Biochemist: Which surface of the target, a BolA-like protein, does this nanobody cover? Here are the sequences, each numbered sequentially rather than by an antibody scheme.

Target: MSRIERIQEKLSVLKPHFQEIIDESYKHASHYDGIHSHIKIRIAAETLQGKSLIVSHRTINNLLADEFNSGLHALSIEVI

Starting binder: QVQLQESGGGLVQAGGSLRLSCAASGSISILIDMGWYRQAPGKQRELVAHSDEYGRTYYADSVKGRFTISRDNAKNTVYLQMNSLKPEDTAVYYCNAYELISSSDLTVYWGQGTQVTVSS

Folding the sequences together gives this model.
């Protein structure tokens, strides 16, 4: 499974009604490495309703903990 | 983009102290939260402490009373004072920081880690 596919699967526990996963590695020196080291997530889910932006970010970071151990360096999250 | 650099790790005897530093550099807008995580071999990365831009703090139960997080916002630097160290504190310590991109968009960055080894 690719990193993007793994992230899609892990985010499904939040039951999002919208999600988009974007490789932003091209904006950084490591964008040629093929490991998707810089990812942006755009997400809308009722499970995130009422949470602050930082709490929502932490919720998703916990779901993706293995990815940070395997080359995910930066993660941008936009909550819609 | 933001780069984080940890320093201050090393070998220390049980009961000793270390102070970790993490300096953020690069094109930085607003860092709303900075924190420390650790990872021992074969374990998941765990939160140790974090601090927001107003100085509010959180600590994992395992380090309360022994570790103190602090920030110097002018230097975009976060510190972790670790006292009364135990062998179970042995881990790679990672710094992270959250950059506010817009009202609905945050980016987290991670440092490369610094090794802390506590001998018995």
């Amino acid at each position: 499974m690719s990193r993007i596919e793994r992230i899609q699967e892990k985010l499904s526990v939040l039951k999002p009604h919208f999600q988009e996963i974007i490789d932003e590695s091209y904006k950084h020196a490591s964008h040629y490495d093929g490991i998707h080291s810089h990812i942006k997530i755009r997400i809308a889910a009722e499970t995130l309703q009422g949470k602050s932006l930082i709490v929502s970010h932490r919720t998703i970071n916990n779901l993706l903990a293995d990815e940070f151990n395997s080359g995910l360096h930066a993660l941008s999250i936009e909550v819609i | 983009q933001v780069q984080l650099q940890e320093s201050g790790g090393g070998l220390v005897q049980a009961g000793g102290s270390l102070r970790l530093s993490c300096a953020a550099s690069g094109s930085i807008s607003i860092l709303i939260d900075m924190g420390w995580y650790r990872q021992a071999p074969g374990k998941q990365r765990e939160l140790v402490a974090h601090s927001d831009e107003y100085g509010r703090t959180y600590y994992a139960d395992s380090v309360k009373g022994r570790f103190t997080i602090s920030r110097d916002n002018a230097k975009n630097t976060v510190y972790l004072q670790m006292n009364s160290l135990k062998p179970e504190d042995t881990a790679v310590y990672y710094c992270n920081a959250y950059e506010l991109i817009s009202s609905s968009d945050l980016t987290v960055y991670w440092g490369q880690g610094t090794q802390v080894t506590v001998s018995s």

Structural biologist: It covers a helix carrying the target's Leu53, Ile54, His57, Arg58 and Asn61, and a strand running from Ala74 to Val79. The binder's CDR3 lies along that strand, pairing backbone to backbone. Every structure and binding outcome here is a computational prediction, with no assay behind it.

Biochemist: Say we put Ser104→Met into the binder's CDR3. Is the prediction a gain, a loss or no real change?

Structural biologist: No real change. Serine and methionine make the same backbone hydrogen bond to the target's Val79, and the longer side chain adds no contact. The starting design remains the running best.

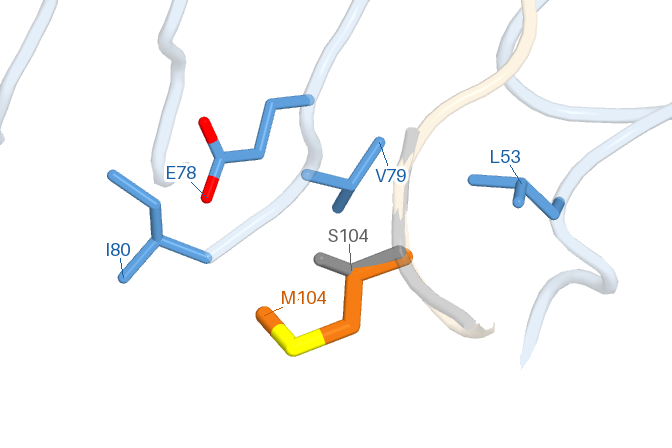
Ser104→Met near the target's Leu53, Glu78 and Val79, with the old side chain gray, the new one orange and target residues blue. Dashes in these pictures mark polar contacts in a single prediction; the description keeps to bonds found in a majority of the models.

Biochemist: Would Leu100→Arg, also in CDR3, make predicted binding worse or better?

Structural biologist: Neither. Both residues only graze the target's Leu53, so there is probably little to lose by exchanging a hydrophobic side chain for a charged one. Leu100 stays.

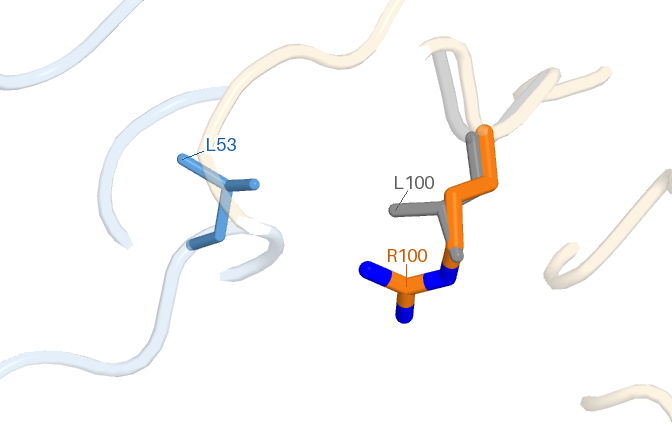
Leu100→Arg beside the target's Leu53.

Biochemist: Does Thr107→Leu in CDR3 give the target a stronger predicted partner?

Structural biologist: No, a weaker one. Threonine rests against the target's Ser76 and hydrogen-bonds to it. Leucine lacks both the hydroxyl and the branching near the backbone that suits a strand. Either could matter, but this candidate cannot be placed reliably, so its contacts are unknown.

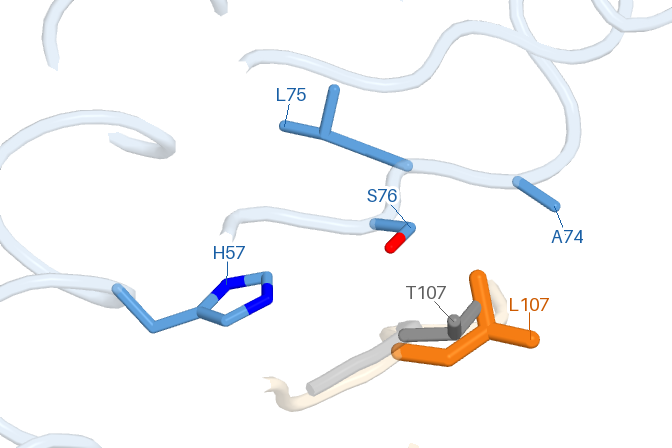
Thr107→Leu with the target's His57, Ala74, Leu75 and Ser76.

Biochemist: Would Ser104→Ala hurt the binder's modelled grip?

Structural biologist: No, it should hold steady. The backbone bond to the target's Val79 survives again. With three different side chains faring alike, this position seems to work through its main chain. We keep serine.

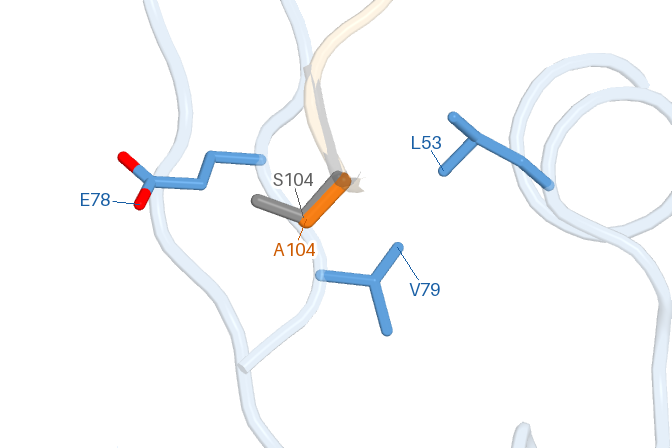
Ser104→Ala with the target's Leu53, Glu78 and Val79.

Biochemist: Suppose we make Thr107→Tyr. A predicted gain or loss?

Structural biologist: A loss. Tyrosine has a hydroxyl, but at the far end of a large ring, where it is unlikely to reproduce threonine's bond to the target's Ser76. That is an inference, since the candidate has no dependable pose.

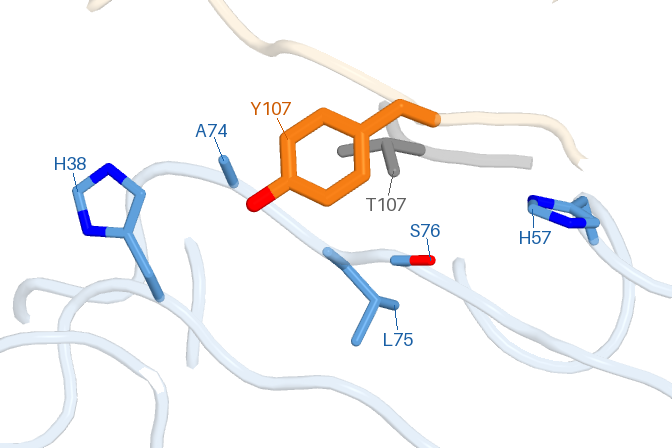
Thr107→Tyr with the target's His38, His57, Ala74, Leu75 and Ser76.

Biochemist: Is binding expected to be better or worse with Tyr109→Leu, at the end of CDR3?

Structural biologist: Worse. The tyrosine lies against the target's Ala74, and leucine may cover that small residue less well. The modelled arrangement is too uncertain to confirm this. Tyr109 stays.

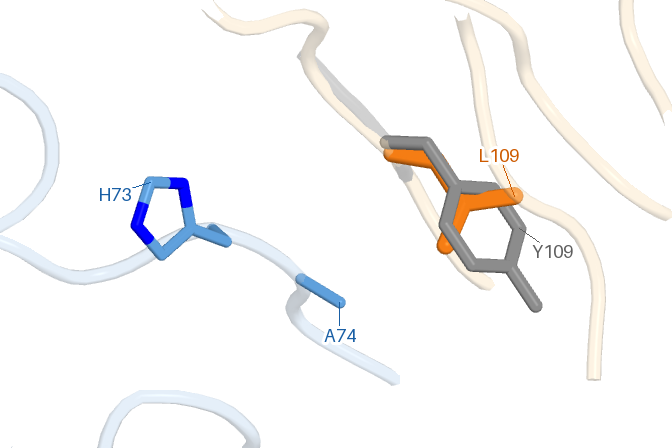
Tyr109→Leu beside the target's His73 and Ala74.

Biochemist: Would Leu106→His in CDR3 make a stronger partner in the predictions?

Structural biologist: No, a far weaker one. Leu106 nestles against the target's Leu53, Ile54 and His57, while its backbone bonds to His57 and Ile77. A polar, flat histidine plausibly suits that largely hydrophobic patch poorly, though no trustworthy pose shows how it would sit.

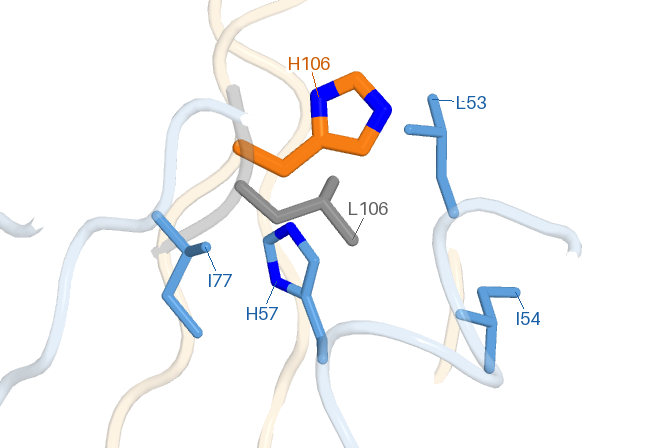
Leu106→His among the target's Leu53, Ile54, His57 and Ile77.

Biochemist: Would Tyr98→Phe, near the start of CDR3, weaken the predicted grip?

Structural biologist: No, it would improve it. Tyrosine touches the target's Ile54 and His57 and hydrogen-bonds to Asn61. Phenylalanine gives up that bond, keeps both other contacts and also lies against the target's Arg58. Fitting the ring to the helix appears to be worth more than the hydroxyl. This candidate becomes the running best.

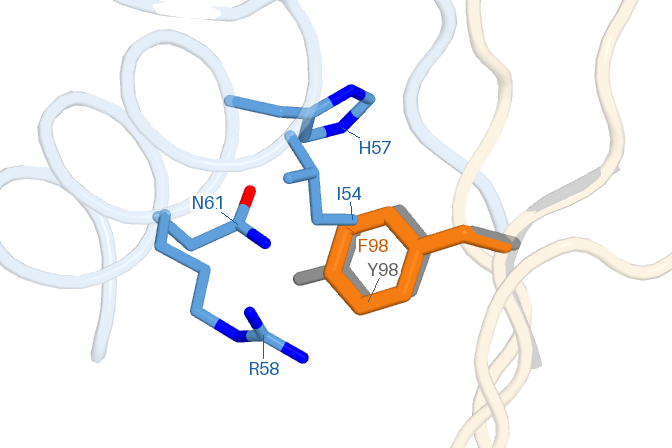
Tyr98→Phe with the target's Ile54, His57, Arg58 and Asn61.

Biochemist: With Phe98 in place, say we introduce Tyr109→Leu. Does computed binding gain or lose?

Structural biologist: It loses. Here there is a pose to read: leucine only brushes the target's His73 and Ala74, whereas tyrosine sits firmly on Ala74. That supports the idea that the broad ring supplies useful coverage.

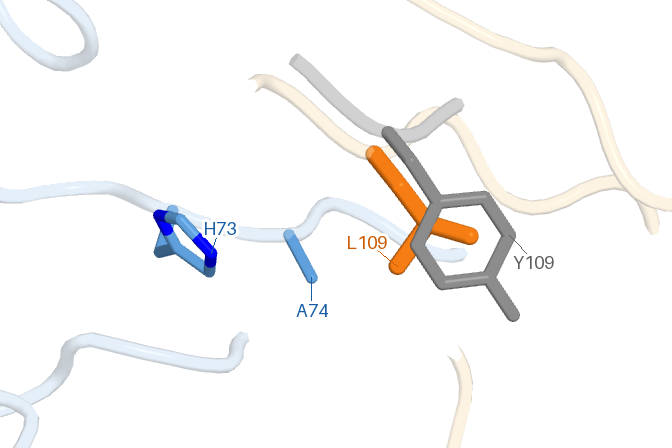
Tyr109→Leu with the target's His73 and Ala74.

Biochemist: Would Val108→Ala in CDR3 be better or worse for predicted binding?

Structural biologist: Worse. Valine contacts the target's His57, Phe68 and Leu75. Alanine retains the backbone bond to Leu75 but loses all that packing, presumably leaving the space between helix and strand underfilled.

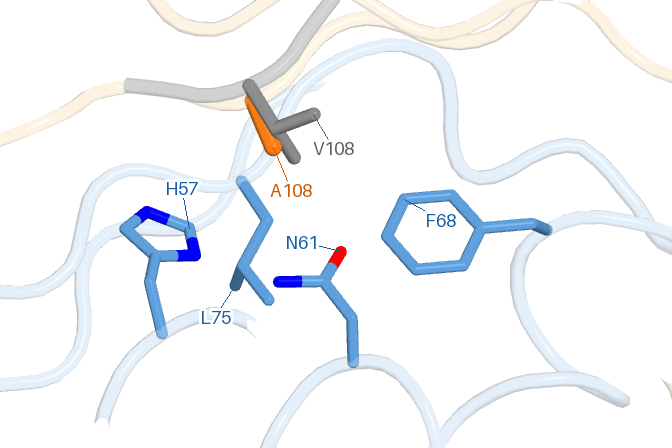
Val108→Ala among the target's His57, Asn61, Phe68 and Leu75.

Biochemist: Does Val108→Leu give a stronger modelled partner than the running best?

Structural biologist: Yes, a stronger one. Leucine keeps the backbone bond to the target's Leu75 and the contact with His57. It trades packing on Phe68 and Leu75 for packing on Asn61 and a hydrogen bond from its backbone to His57. Meanwhile, the binder's Tyr37 replaces its His50 as a hydrogen-bond partner for the target's Arg58. The longer side chain may fit the helix better, though several contacts move together. Leu108 joins Phe98 in the running best.

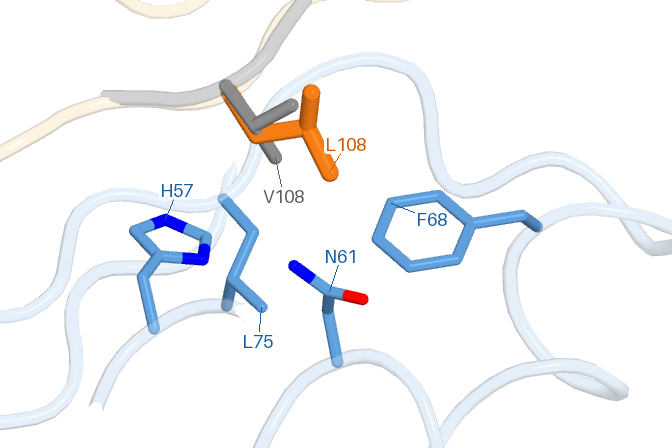
Val108→Leu among the target's His57, Asn61, Phe68 and Leu75.

Biochemist: Would Ile32→Thr in CDR1 hurt the expected grip?

Structural biologist: No, it should stay about the same. Isoleucine only skims the target's Ile54, and threonine makes no lasting contact. So marginal a contact seems dispensable, and Ile32 stays.

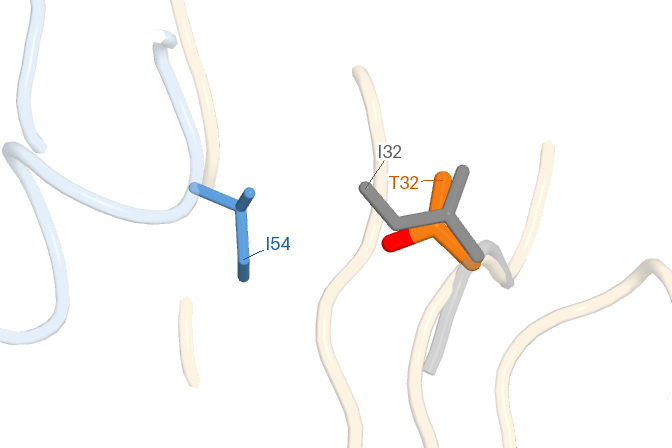
Ile32→Thr near the target's Ile54.

Biochemist: Say we engineer in Phe98→Glu. What is predicted, gain or loss?

Structural biologist: A large loss. Glutamate forms a salt bridge with the target's Arg58 but gives up the ring's packing on Ile54, His57 and Arg58. The binder's Ile32 takes over from its Asp33 against the target's Ile54, and its Tyr37 and Arg45 lose hydrogen bonds to the target's Arg58 and Asn69, respectively. A charge pair apparently cannot replace the aromatic surface, so Phe98 stays.

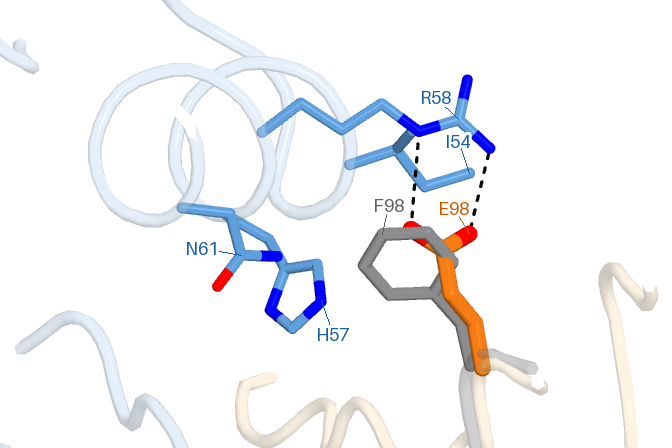
Phe98→Glu with the target's Ile54, His57, Arg58 and Asn61.

Biochemist: Would Asp105→Glu in CDR3 leave computed binding worse or better?

Structural biologist: Far better. Both acids form a salt bridge with the target's Lys40 and touch its Glu78, despite the like charge. Glutamate adds packing on the target's Ile77 and drops the hydrogen bond to Ser76, while the backbone of the binder's Leu106 loses its bond to the target's His57. The extra methylene may ease the reach to Lys40, but the contacts do not fully explain so large a gain. Glu105 enters the running best.

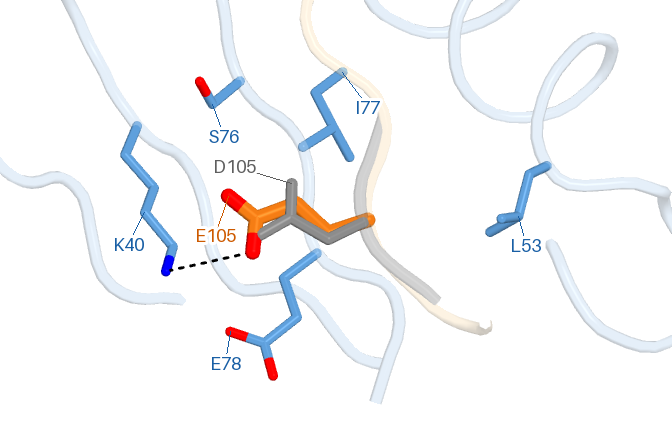
Asp105→Glu with the target's Lys40, Leu53, Ser76, Ile77 and Glu78.

Biochemist: On that background, does Phe98→Tyr make a stronger predicted partner?

Structural biologist: No, a weaker one. The hydrogen bond to the target's Asn61 returns, but the ring leaves Arg58, and the binder's Leu108 no longer rests on Asn61. The hydroxyl may compete with Leu108 for that spot, although phenylalanine is also favored with valine at 108.

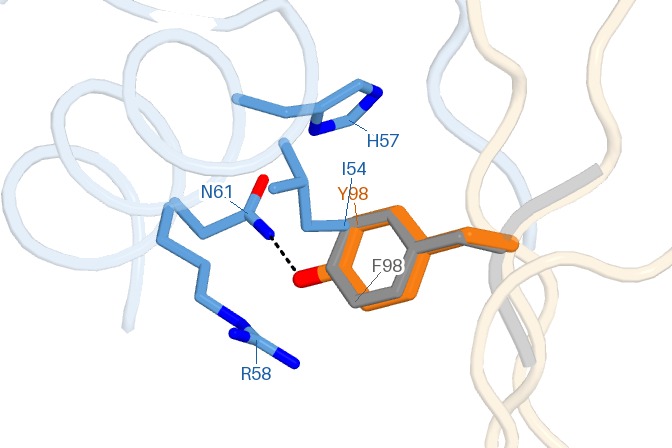
Phe98→Tyr with the target's Ile54, His57, Arg58 and Asn61.

Biochemist: Would Thr107→Gln hurt the modelled grip?

Structural biologist: Yes, it would weaken it greatly. Glutamine still touches the target's Ser76, but hydrogen-bonds to the backbone of Leu75 instead. The binder's Leu108 and Tyr109 lose their packing on the target's Asn61 and Ala74. New contacts from the binder's His50 to the target's Arg58, and from Glu105 to Ser76, evidently do not compensate. Together with leucine and tyrosine, this suggests that larger side chains unsettle the strand pairing.

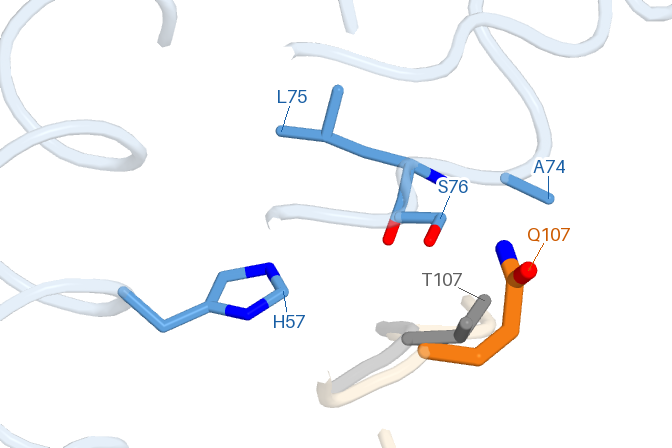
Thr107→Gln with the target's His57, Ala74, Leu75 and Ser76.

Biochemist: Suppose we make His50→Phe in CDR2. Does predicted binding gain or lose?

Structural biologist: It loses. In the running best, His50 again hydrogen-bonds to the target's Arg58, whereas phenylalanine can only lie against it. The binder's Leu106 regains its backbone bond to the target's His57, but Leu108 loses contact with Asn61. A polar partner for the arginine seems preferable here, so His50 stays.

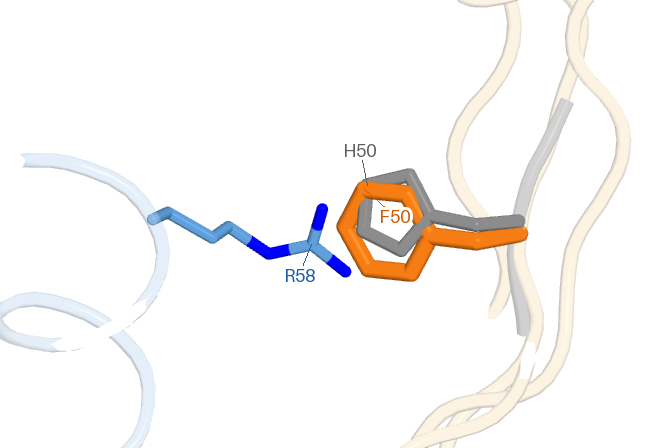
His50→Phe beside the target's Arg58.

Biochemist: Which candidate is best overall?

Structural biologist: The one carrying Tyr98→Phe/Asp105→Glu/Val108→Leu. It is predicted to bind far better than the starting design, with a confidently modelled interface.

Its sequence is: QVQLQESGGGLVQAGGSLRLSCAASGSISILIDMGWYRQAPGKQRELVAHSDEYGRTYYADSVKGRFTISRDNAKNTVYLQMNSLKPEDTAVYYCNAFELISSSELTLYWGQGTQVTVSS

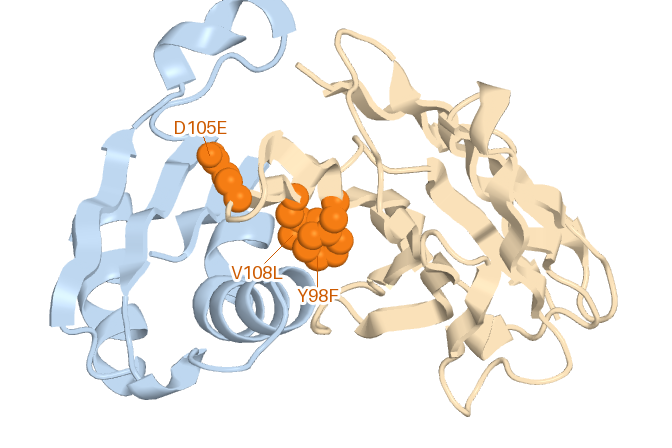
The whole final complex, with the target pale blue, the binder pale orange and the side chains that differ from the start as orange spheres.

Biochemist: What does this target want from a binder?

Structural biologist: The predictions favor a CDR3 that pairs with the target's strand while laying hydrophobic side chains against its helix. On the helix side, that means phenylalanine at binder position 98 and leucines at 106 and 108, together covering the target's Leu53, Ile54, His57, Arg58 and Asn61. Along the strand, they favor glutamate at 105 for the target's Lys40, a compact threonine at 107 for Ser76, and tyrosine at 109 over Ala74. The target's Arg58 also has polar partners in the binder's Asp33, Tyr37 and His50.

Binder positions 32, 100 and 104 tolerate the substitutions tried without a predicted benefit. The predictions argue against a hydroxyl or negative charge at 98, histidine at 106, larger residues at 107, alanine at 108, leucine at 109 and phenylalanine at 50. On this surface, they favor a close side-chain fit, and an added hydrogen bond or salt bridge does not repay the packing it displaces.